Antibody variants against ClpS

The target is the ATP-dependent Clp protease adaptor ClpS from Bacteroidota.

Target sequence (residues carry no prefix): MNTTEPYKAESEEADLLVADGNRYQLVVWNDEVNTFQWVIETLIEVCGHTPEQAEQSAMIIHTKGKYAVKEGAYNVLKSMRDTIVERGINATIEELSEK

Starting Fv (heavy chain H: and light chain L:, each numbered sequentially): VH: EVQLVQSGAEVKKPGSSVKVSCKASGGTFRDLAISWVRQAPGQGLEWMGVIYPGYGLTNYAQKFQGRVTITADESTSTAYMELSSLRSEDTAVYYCAREVTSVNPDDSWGQGTLVTVSS VL: NFMLTQPHSVSESPGKTVTISCTRSSGSIREMFVQWYQQRPGSAPTTVIYEDNYRISGVPDRFSGSIDSSSNSASLTISGLKTEDEADYYCQSFDGSVLDLVFGGGTKLTVL

Backbone model:
Amino acid sequence: MNTTEPYKAESEEADLLVADGNRYQLVVWNDEVNTFQWVIETLIEVCGHTPEQAEQSAMIIHTKGKYAVKEGAYNVLKSMRDTIVERGINATIEELSEK
Amino acid sequence: EVQLVQSGAEVKKPGSSVKVSCKASGGTFRDLAISWVRQAPGQGLEWMGVIYPGYGLTNYAQKFQGRVTITADESTSTAYMELSSLRSEDTAVYYCAREVTSVNPDDSWGQGTLVTVSS
Amino acid sequence: NFMLTQPHSVSESPGKTVTISCTRSSGSIREMFVQWYQQRPGSAPTTVIYEDNYRISGVPDRFSGSIDSSSNSASLTISGLKTEDEADYYCQSFDGSVLDLVFGGGTKLTVL
Repeated sequence: MNTTEPYKAESEEADLLVADGNRYQLVVWNDEVNTFQWVIETLIEVCGHTPEQAEQSAMIIHTKGKYAVKEGAYNVLKSMRDTIVERGINATIEELSEK
Repeated sequence: EVQLVQSGAEVKKPGSSVKVSCKASGGTFRDLAISWVRQAPGQGLEWMGVIYPGYGLTNYAQKFQGRVTITADESTSTAYMELSSLRSEDTAVYYCAREVTSVNPDDSWGQGTLVTVSS
Repeated sequence: NFMLTQPHSVSESPGKTVTISCTRSSGSIREMFVQWYQQRPGSAPTTVIYEDNYRISGVPDRFSGSIDSSSNSASLTISGLKTEDEADYYCQSFDGSVLDLVFGGGTKLTVL
């Protein structure tokens, strides 16, 4: 269940949150609809994974249920997350706990 | 309902190899993920590796890389784990187990296979 | 590589509640799901909790799993303890950096 995506904020609000020193993870979730190959292609094209990284990450997502595929500033991850979701793959952005 | 039945106990000498089988019944074998986990006497669980028969993919724990080979035979719905260059510290009960996720939320563990390595 | 640390043993009386902790040494406990296994003496393990907090079918609802980000740990809580709950309990997560399943060291639960 996605319990940590509390905002629909555009990049401007995420920039303010990043200015607080927070870091985020882009998490991709398994589902019963998307093929293994489609997830691989998406990770390469959207997240910049090498083919080897994408295949490994897709296998982790498929076999273990989820995987954090990228870490970074909220606004960067939001662009990736939105594109992944447009492709029909479930993805969320989660704040890393630093404190 | 998937059931996993393993081959019987084995006594081996140091330096030899052992191959343990894990026959699955029920379900669709190619859709399973079969992990191998061992437990030395009085010790905890130790993961050895996994096979995904439908993808033809294996992953081995770093500790066992180079000594373990995990294979599957779809025609008999059987997975195999072979451990080579046996040492006395390889004495353990070896389990096969189906991996559980929200997509496949059914638990199955084999009964375990005792492998004793002694001179 | 990370480790999962569990208390070696815990004990509690029938009818009471026990919590078994599972602390991840590096990286976030939320990075991957945590699973819990029960192993009764002389038996193979069985899965009790998968994906942090879902019970395997047939597991009583007095078993629950939870995650605490502030302590970077997972917990298995067993309420209404019964003598049949006496077993070893293992937590487990996945290390995506080296593709290894990581088990905790196990906790022996004694019900007195």

All structures and binding outcomes here are computed predictions, with no measured affinities behind them.

What does H:E99W do, replacing a CDR-H3 glutamate that forms a salt bridge with target Lys64?

Result: Predicted affinity falls, and the starting design remains the incumbent, the best so far. The variant has no reliable pose. Tryptophan removes the charge and adds bulk, and either could be responsible.

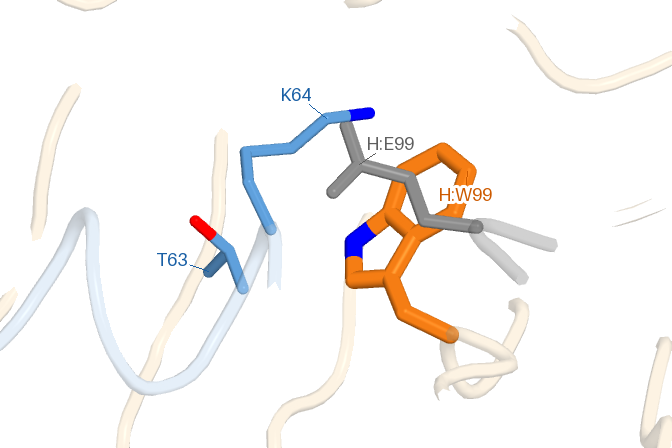
H:E99W beside target Thr63 and Lys64, with the old side chain gray, the new one orange and target residues blue. Only one of the repeated predictions is pictured each time, with dashes for its possible hydrogen bonds; only those that persist from model to model count as bonds in the text.

In CDR-L3, L:Phe94 rests against the target's helical residues Ile60 and Lys64. How does L:F94A fare?

Result: The modelled interaction gets weaker, and the mutation is dropped. No dependable pose emerges, but alanine is probably too short to cover the isoleucine and the nonpolar stem of the lysine.

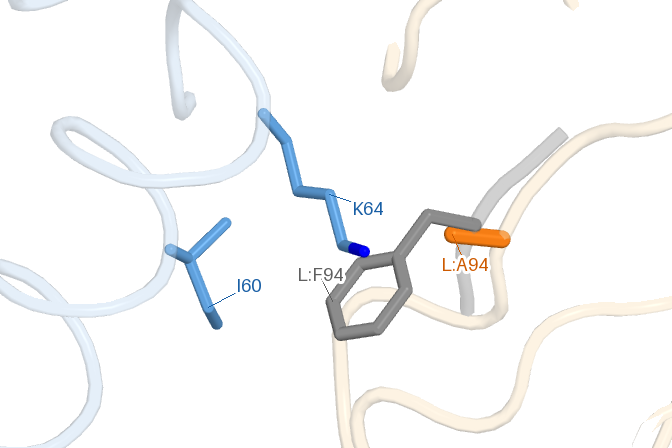
L:F94A, overlaid on the earlier pose, with target Ile60 and Lys64.

L:Met32 in CDR-L1 touches target Ile60, Lys64, Lys66 and Tyr67. What follows from L:M32G?

Result: Predicted binding is weaker, so methionine stays. The variant's placement is uncertain. Glycine offers no side chain for packing and may also loosen the loop.

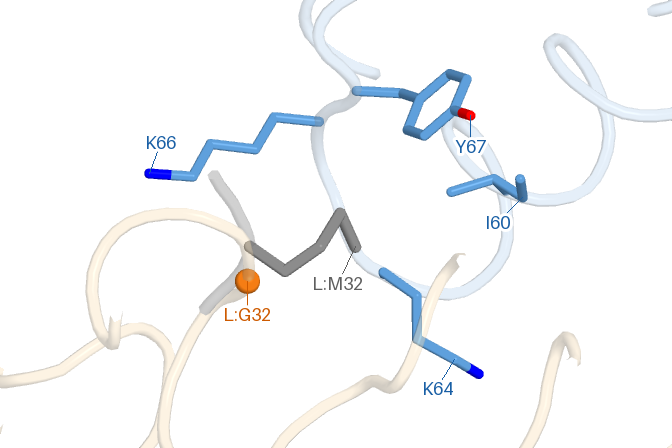
L:M32G with target Ile60, Lys64, Lys66 and Tyr67.

What about L:M32I + L:F94N, which changes both of these neighbors of target Ile60 and Lys64?

Result: The pair is expected to hurt and is not kept. No clear pose is found. Branched isoleucine may fit poorly, and polar asparagine may be a poor substitute for a ring, but their effects cannot be separated.

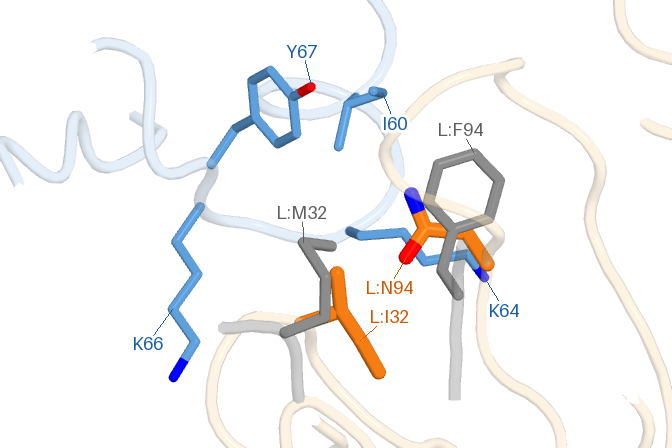
L:M32I + L:F94N with target Ile60, Lys64, Lys66 and Tyr67.

L:Gly96 in CDR-L3 makes a backbone hydrogen bond to target Gln56. What happens with L:G96T?

Result: Predicted affinity rises sharply, and this variant becomes the incumbent. Threonine packs against target Tyr67 in place of that hydrogen bond, while L:Met32 loses contact with Ile60 and Tyr67. The gain may come from the new packing and from a less flexible loop.

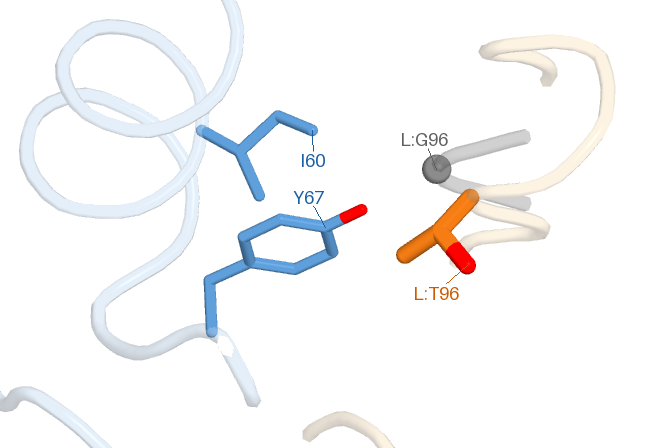
L:G96T with target Ile60 and Tyr67.

With L:Thr96 in place, how does L:F94E do, putting an acid where the ring meets target Ile60 and Lys64?

Result: Predicted binding is far weaker, and phenylalanine is retained. The complex cannot be modelled with confidence. Despite the nearby lysine, this position seems to need nonpolar surface, and burying a carboxylate against isoleucine would be costly.

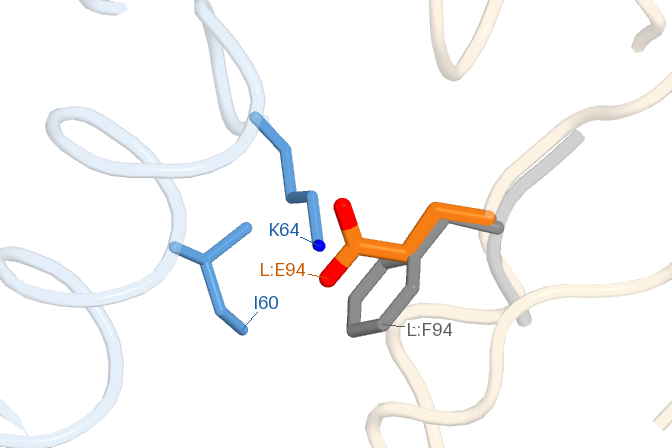
L:F94E, overlaid on the earlier pose, with target Ile60 and Lys64.

H:Ala33 in CDR-H1 has no consistent target contact, whereas L:Phe94 covers Ile60 and Lys64. What does H:A33T + L:F94Q bring?

Result: The modelled interaction gets much weaker, with no trustworthy pose, and neither mutation is kept. Losing the ring is the likelier cause, given the other variants at L:Phe94, though H:A33T is not tested alone.

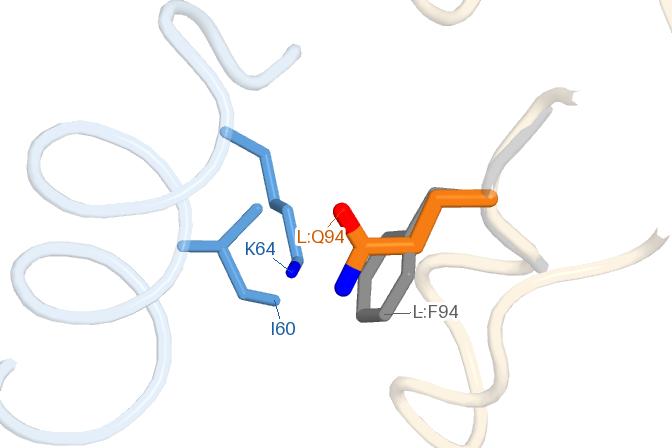
L:F94Q, overlaid on the earlier pose, with target Ile60 and Lys64.

L:Met32 now lies against target Lys64 and Lys66. What is the effect of L:M32Q, a polar side chain of similar length?

Result: Predicted affinity falls steeply, and the incumbent stands. Glutamine hydrogen-bonds to the backbone of Lys66, and the pose shifts. That bond apparently cannot make up for methionine's packing along the lysines.

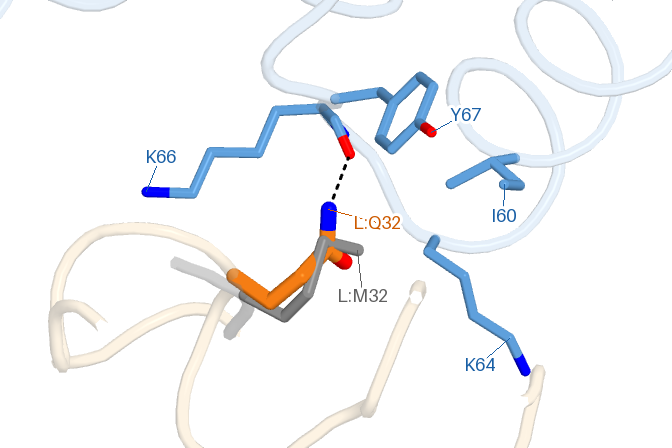
L:M32Q with target Ile60, Lys64, Lys66 and Tyr67.

Next to that methionine, L:Glu31 only grazes target Lys66. How does L:E31W + L:M32A turn out?

Result: The pair is expected to hurt badly and is discarded. With no settled pose, the tryptophan's role is unclear, but alanine plausibly gives up the packing that methionine supplies.

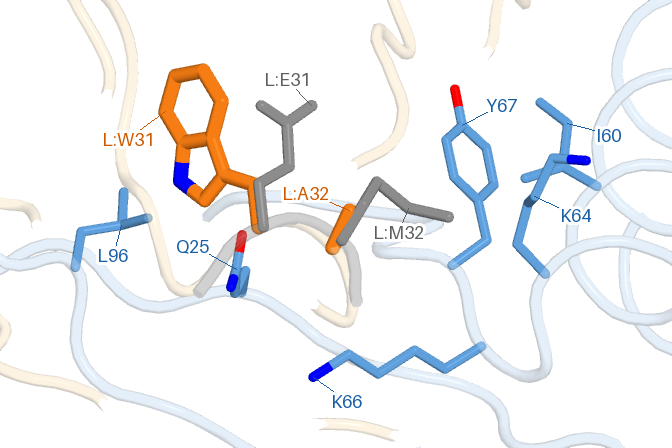
L:E31W + L:M32A with target Gln25, Ile60, Lys64, Lys66, Tyr67 and Leu96.

Earlier in CDR-L1, neither L:Ser26 nor L:Gly27 keeps steady contact with the target. What comes of L:S26D + L:G27W?

Result: Predicted binding is weaker, so both are left behind. The aspartate finds no partner, while the tryptophan reaches target Lys99. Contact with this terminal residue may be worth little, and either mutation could disturb the loop.

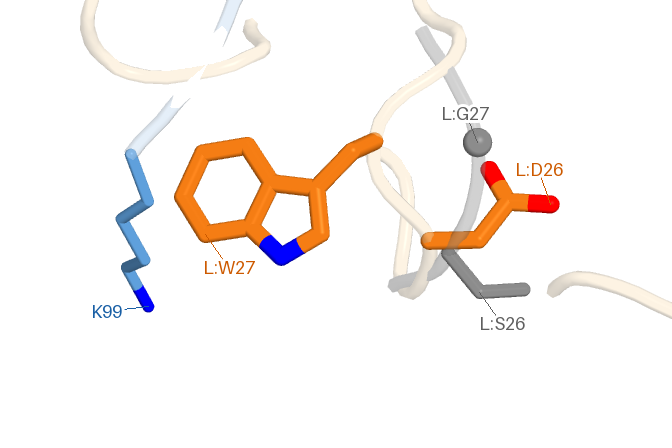
L:S26D + L:G27W with target Lys99.

H:Tyr55 in CDR-H2 both packs against target His62 and hydrogen-bonds to it. What does H:Y55T change?

Result: The modelled interaction gets weaker, and tyrosine stays. Threonine has no lasting target contact, probably because it is too short to reach the helix. A new contact between L:Asn72 and target Lys99 evidently does not compensate.

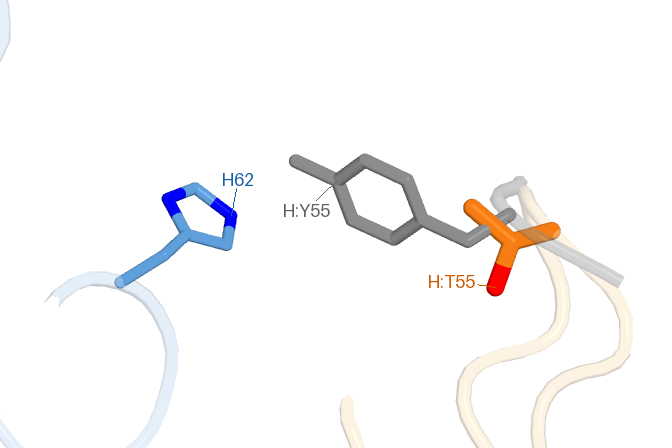
H:Y55T with target His62.

L:Leu101 in CDR-L3 just brushes target Lys64. How does L:L101D compare?

Result: Predicted binding is stronger, making this the new incumbent. Aspartate forms a salt bridge with Lys64, a plausible source of the gain. The pose also shifts, which may contribute: H:Tyr52 trades target Thr63 for Phe36 and His62, H:Leu57 gains Phe36, and H:Tyr55 loses its hold on His62.

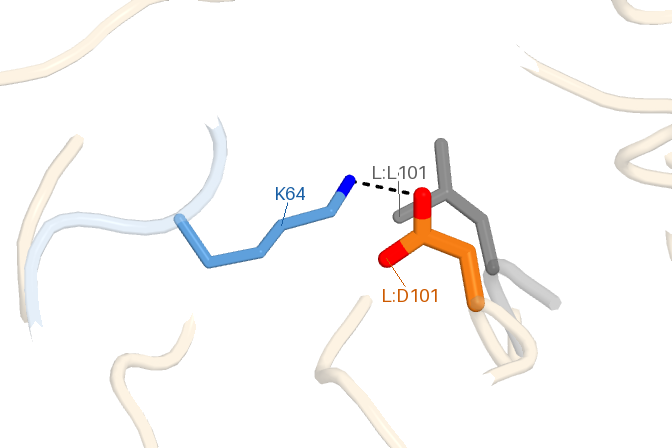
L:L101D with target Lys64.

H:Thr58 in CDR-H2 lightly touches target Met59, and H:Glu99 still forms its salt bridge with Lys64. What happens with H:T58L + H:E99N?

Result: Predicted affinity is about the same, and the incumbent is kept. Leucine makes no steady contact, and asparagine only skims Thr63 and Lys64. Perhaps L:Asp101 now satisfies the lysine's charge, so a small polar residue can stand in for the glutamate.

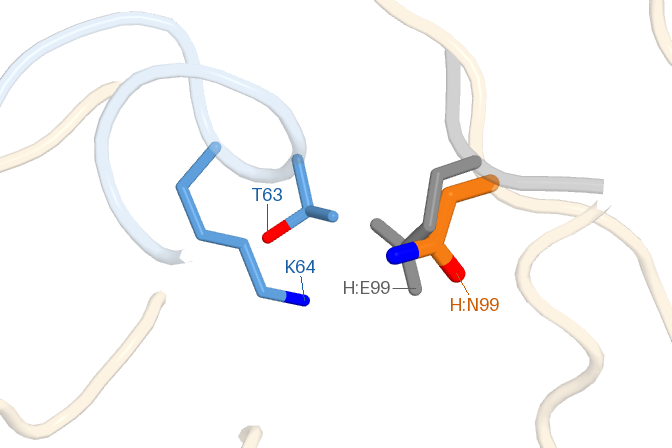
H:E99N with target Thr63 and Lys64.

L:Phe33 in CDR-L1 sits against target Trp29, Gly65 and Lys66. What does the larger ring of L:F33W do?

Result: It is expected to hurt, so phenylalanine remains. Tryptophan keeps the strand residues Trp29 and Lys66 but loses Gly65, suggesting that the smaller ring fits more closely against this turn.

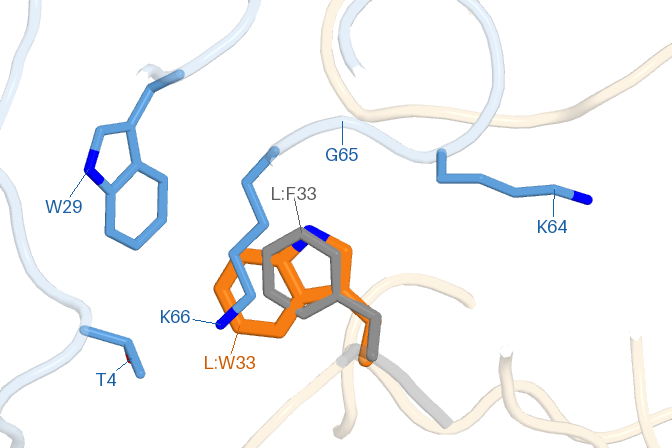
L:F33W with target Thr4, Trp29, Lys64, Gly65 and Lys66.

H:Tyr52 in CDR-H2 contacts target Phe36 and His62, while H:Asn104 in CDR-H3 scarcely reaches His62. How does H:Y52L + H:N104D fare?

Result: The modelled interaction gets stronger, and both mutations join the incumbent. Leucine packs against Phe36, Met59, His62 and Thr63, whereas aspartate has no stable contact. Leucine may suit this helical surface better than a long, flat ring, but the gain belongs to the pair.

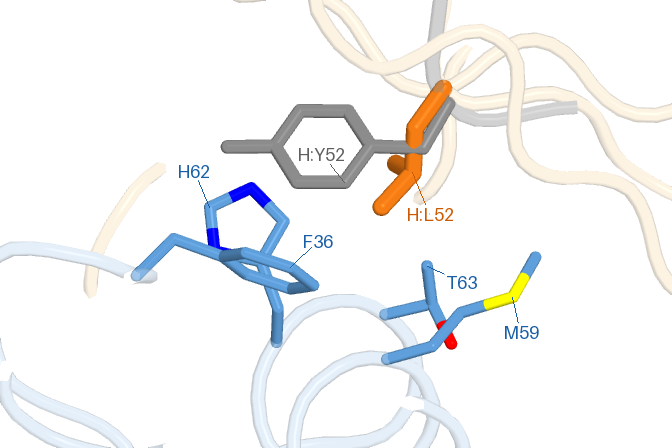
H:Y52L with target Phe36, Met59, His62 and Thr63.

The adjacent H:Pro53 has no regular contact with the target. What is the effect of H:P53V?

Result: Predicted binding is essentially unchanged, and proline is retained. Valine also stays clear of the target. H:Leu52 loses Met59 and Thr63, so those particular contacts may not be decisive.

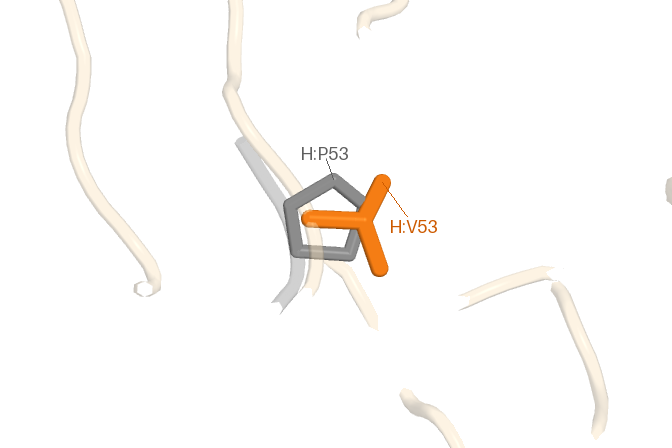
H:P53V, with no target residue near enough to draw.

H:Val103 in CDR-H3 lies on the target loop of Asn30, Asp31 and Glu32. What follows from H:V103G?

Result: Predicted affinity holds roughly level, and valine stays. Glycine makes only glancing contact with the loop, and L:Met32 loses Lys64, but H:Thr101 gains a hydrogen bond to Asn30. These changes may offset each other.

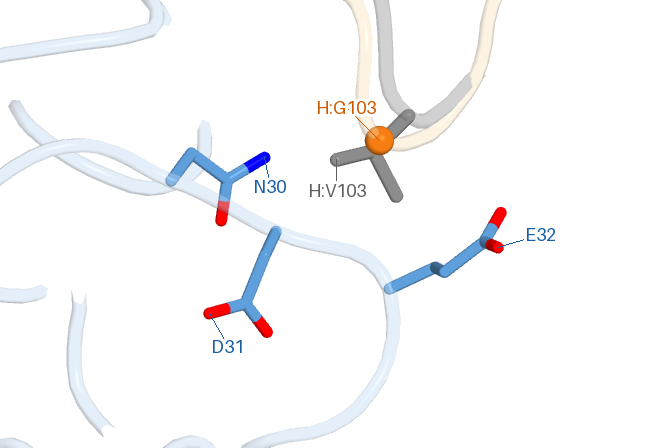
H:V103G with target Asn30, Asp31 and Glu32.

H:Leu52 touches target Phe36, Met59, His62 and Thr63, and L:Asp101 pairs with Lys64. What does H:L52Y + L:D101E do?

Result: Predicted affinity falls, and neither mutation is adopted. Tyrosine keeps only Phe36 and His62, while glutamate preserves the salt bridge and adds packing on Lys64. Elsewhere, H:Thr101 gains Thr63 and H:Val103 loses Asn30. This fits a preference for H:Leu52, although the longer acid could also be responsible.

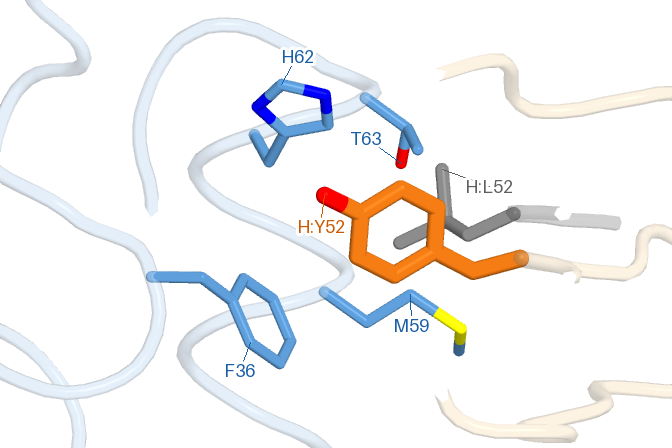
H:L52Y with target Phe36, Met59, His62 and Thr63.

The best design overall carries H:Y52L + H:N104D + L:G96T + L:L101D. Its predicted binding is far stronger than that of the start, and its interface is modelled with confidence.

Final sequence: VH: EVQLVQSGAEVKKPGSSVKVSCKASGGTFRDLAISWVRQAPGQGLEWMGVILPGYGLTNYAQKFQGRVTITADESTSTAYMELSSLRSEDTAVYYCAREVTSVDPDDSWGQGTLVTVSS VL: NFMLTQPHSVSESPGKTVTISCTRSSGSIREMFVQWYQQRPGSAPTTVIYEDNYRISGVPDRFSGSIDSSSNSASLTISGLKTEDEADYYCQSFDTSVLDDVFGGGTKLTVL

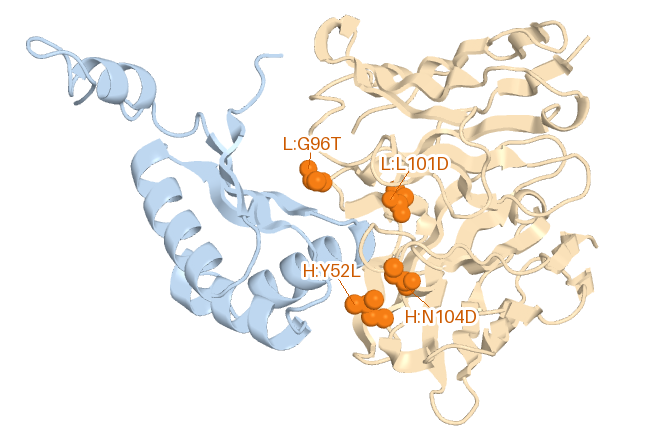
The whole final complex, with the target pale blue, the binder pale orange and the side chains that differ from the start as orange spheres.

What does this target want from a binder? The predictions favor surrounding target Lys64 with nonpolar side chains along its stem and acid at its charged tip. L:Phe94 and L:Met32 supply the packing, extending it to Ile60 and Lys66. L:Asp101 and H:Glu99 supply the charge, though the glutamate appears replaceable by asparagine once the aspartate is present.

On the target's strands, the predictions favor L:Thr96 against Tyr67, the mutation with the largest computed gain, and L:Phe33 against Trp29 and Lys66. On the helical patch around Phe36 and Met59, they favor the hydrophobic cover of CDR-H2: H:Leu52 (introduced together with H:Asp104), alongside H:Tyr55 and the untested H:Leu57.

Small or polar replacements for L:Met32 or L:Phe94 are expected to hurt, as are threonine at H:Tyr55 and tryptophan at H:Glu99 or L:Phe33. A nearby lysine is not reason enough for an acid: predicted affinity rises when one replaces the marginal L:Leu101, but falls steeply when one replaces the closely packed L:Phe94.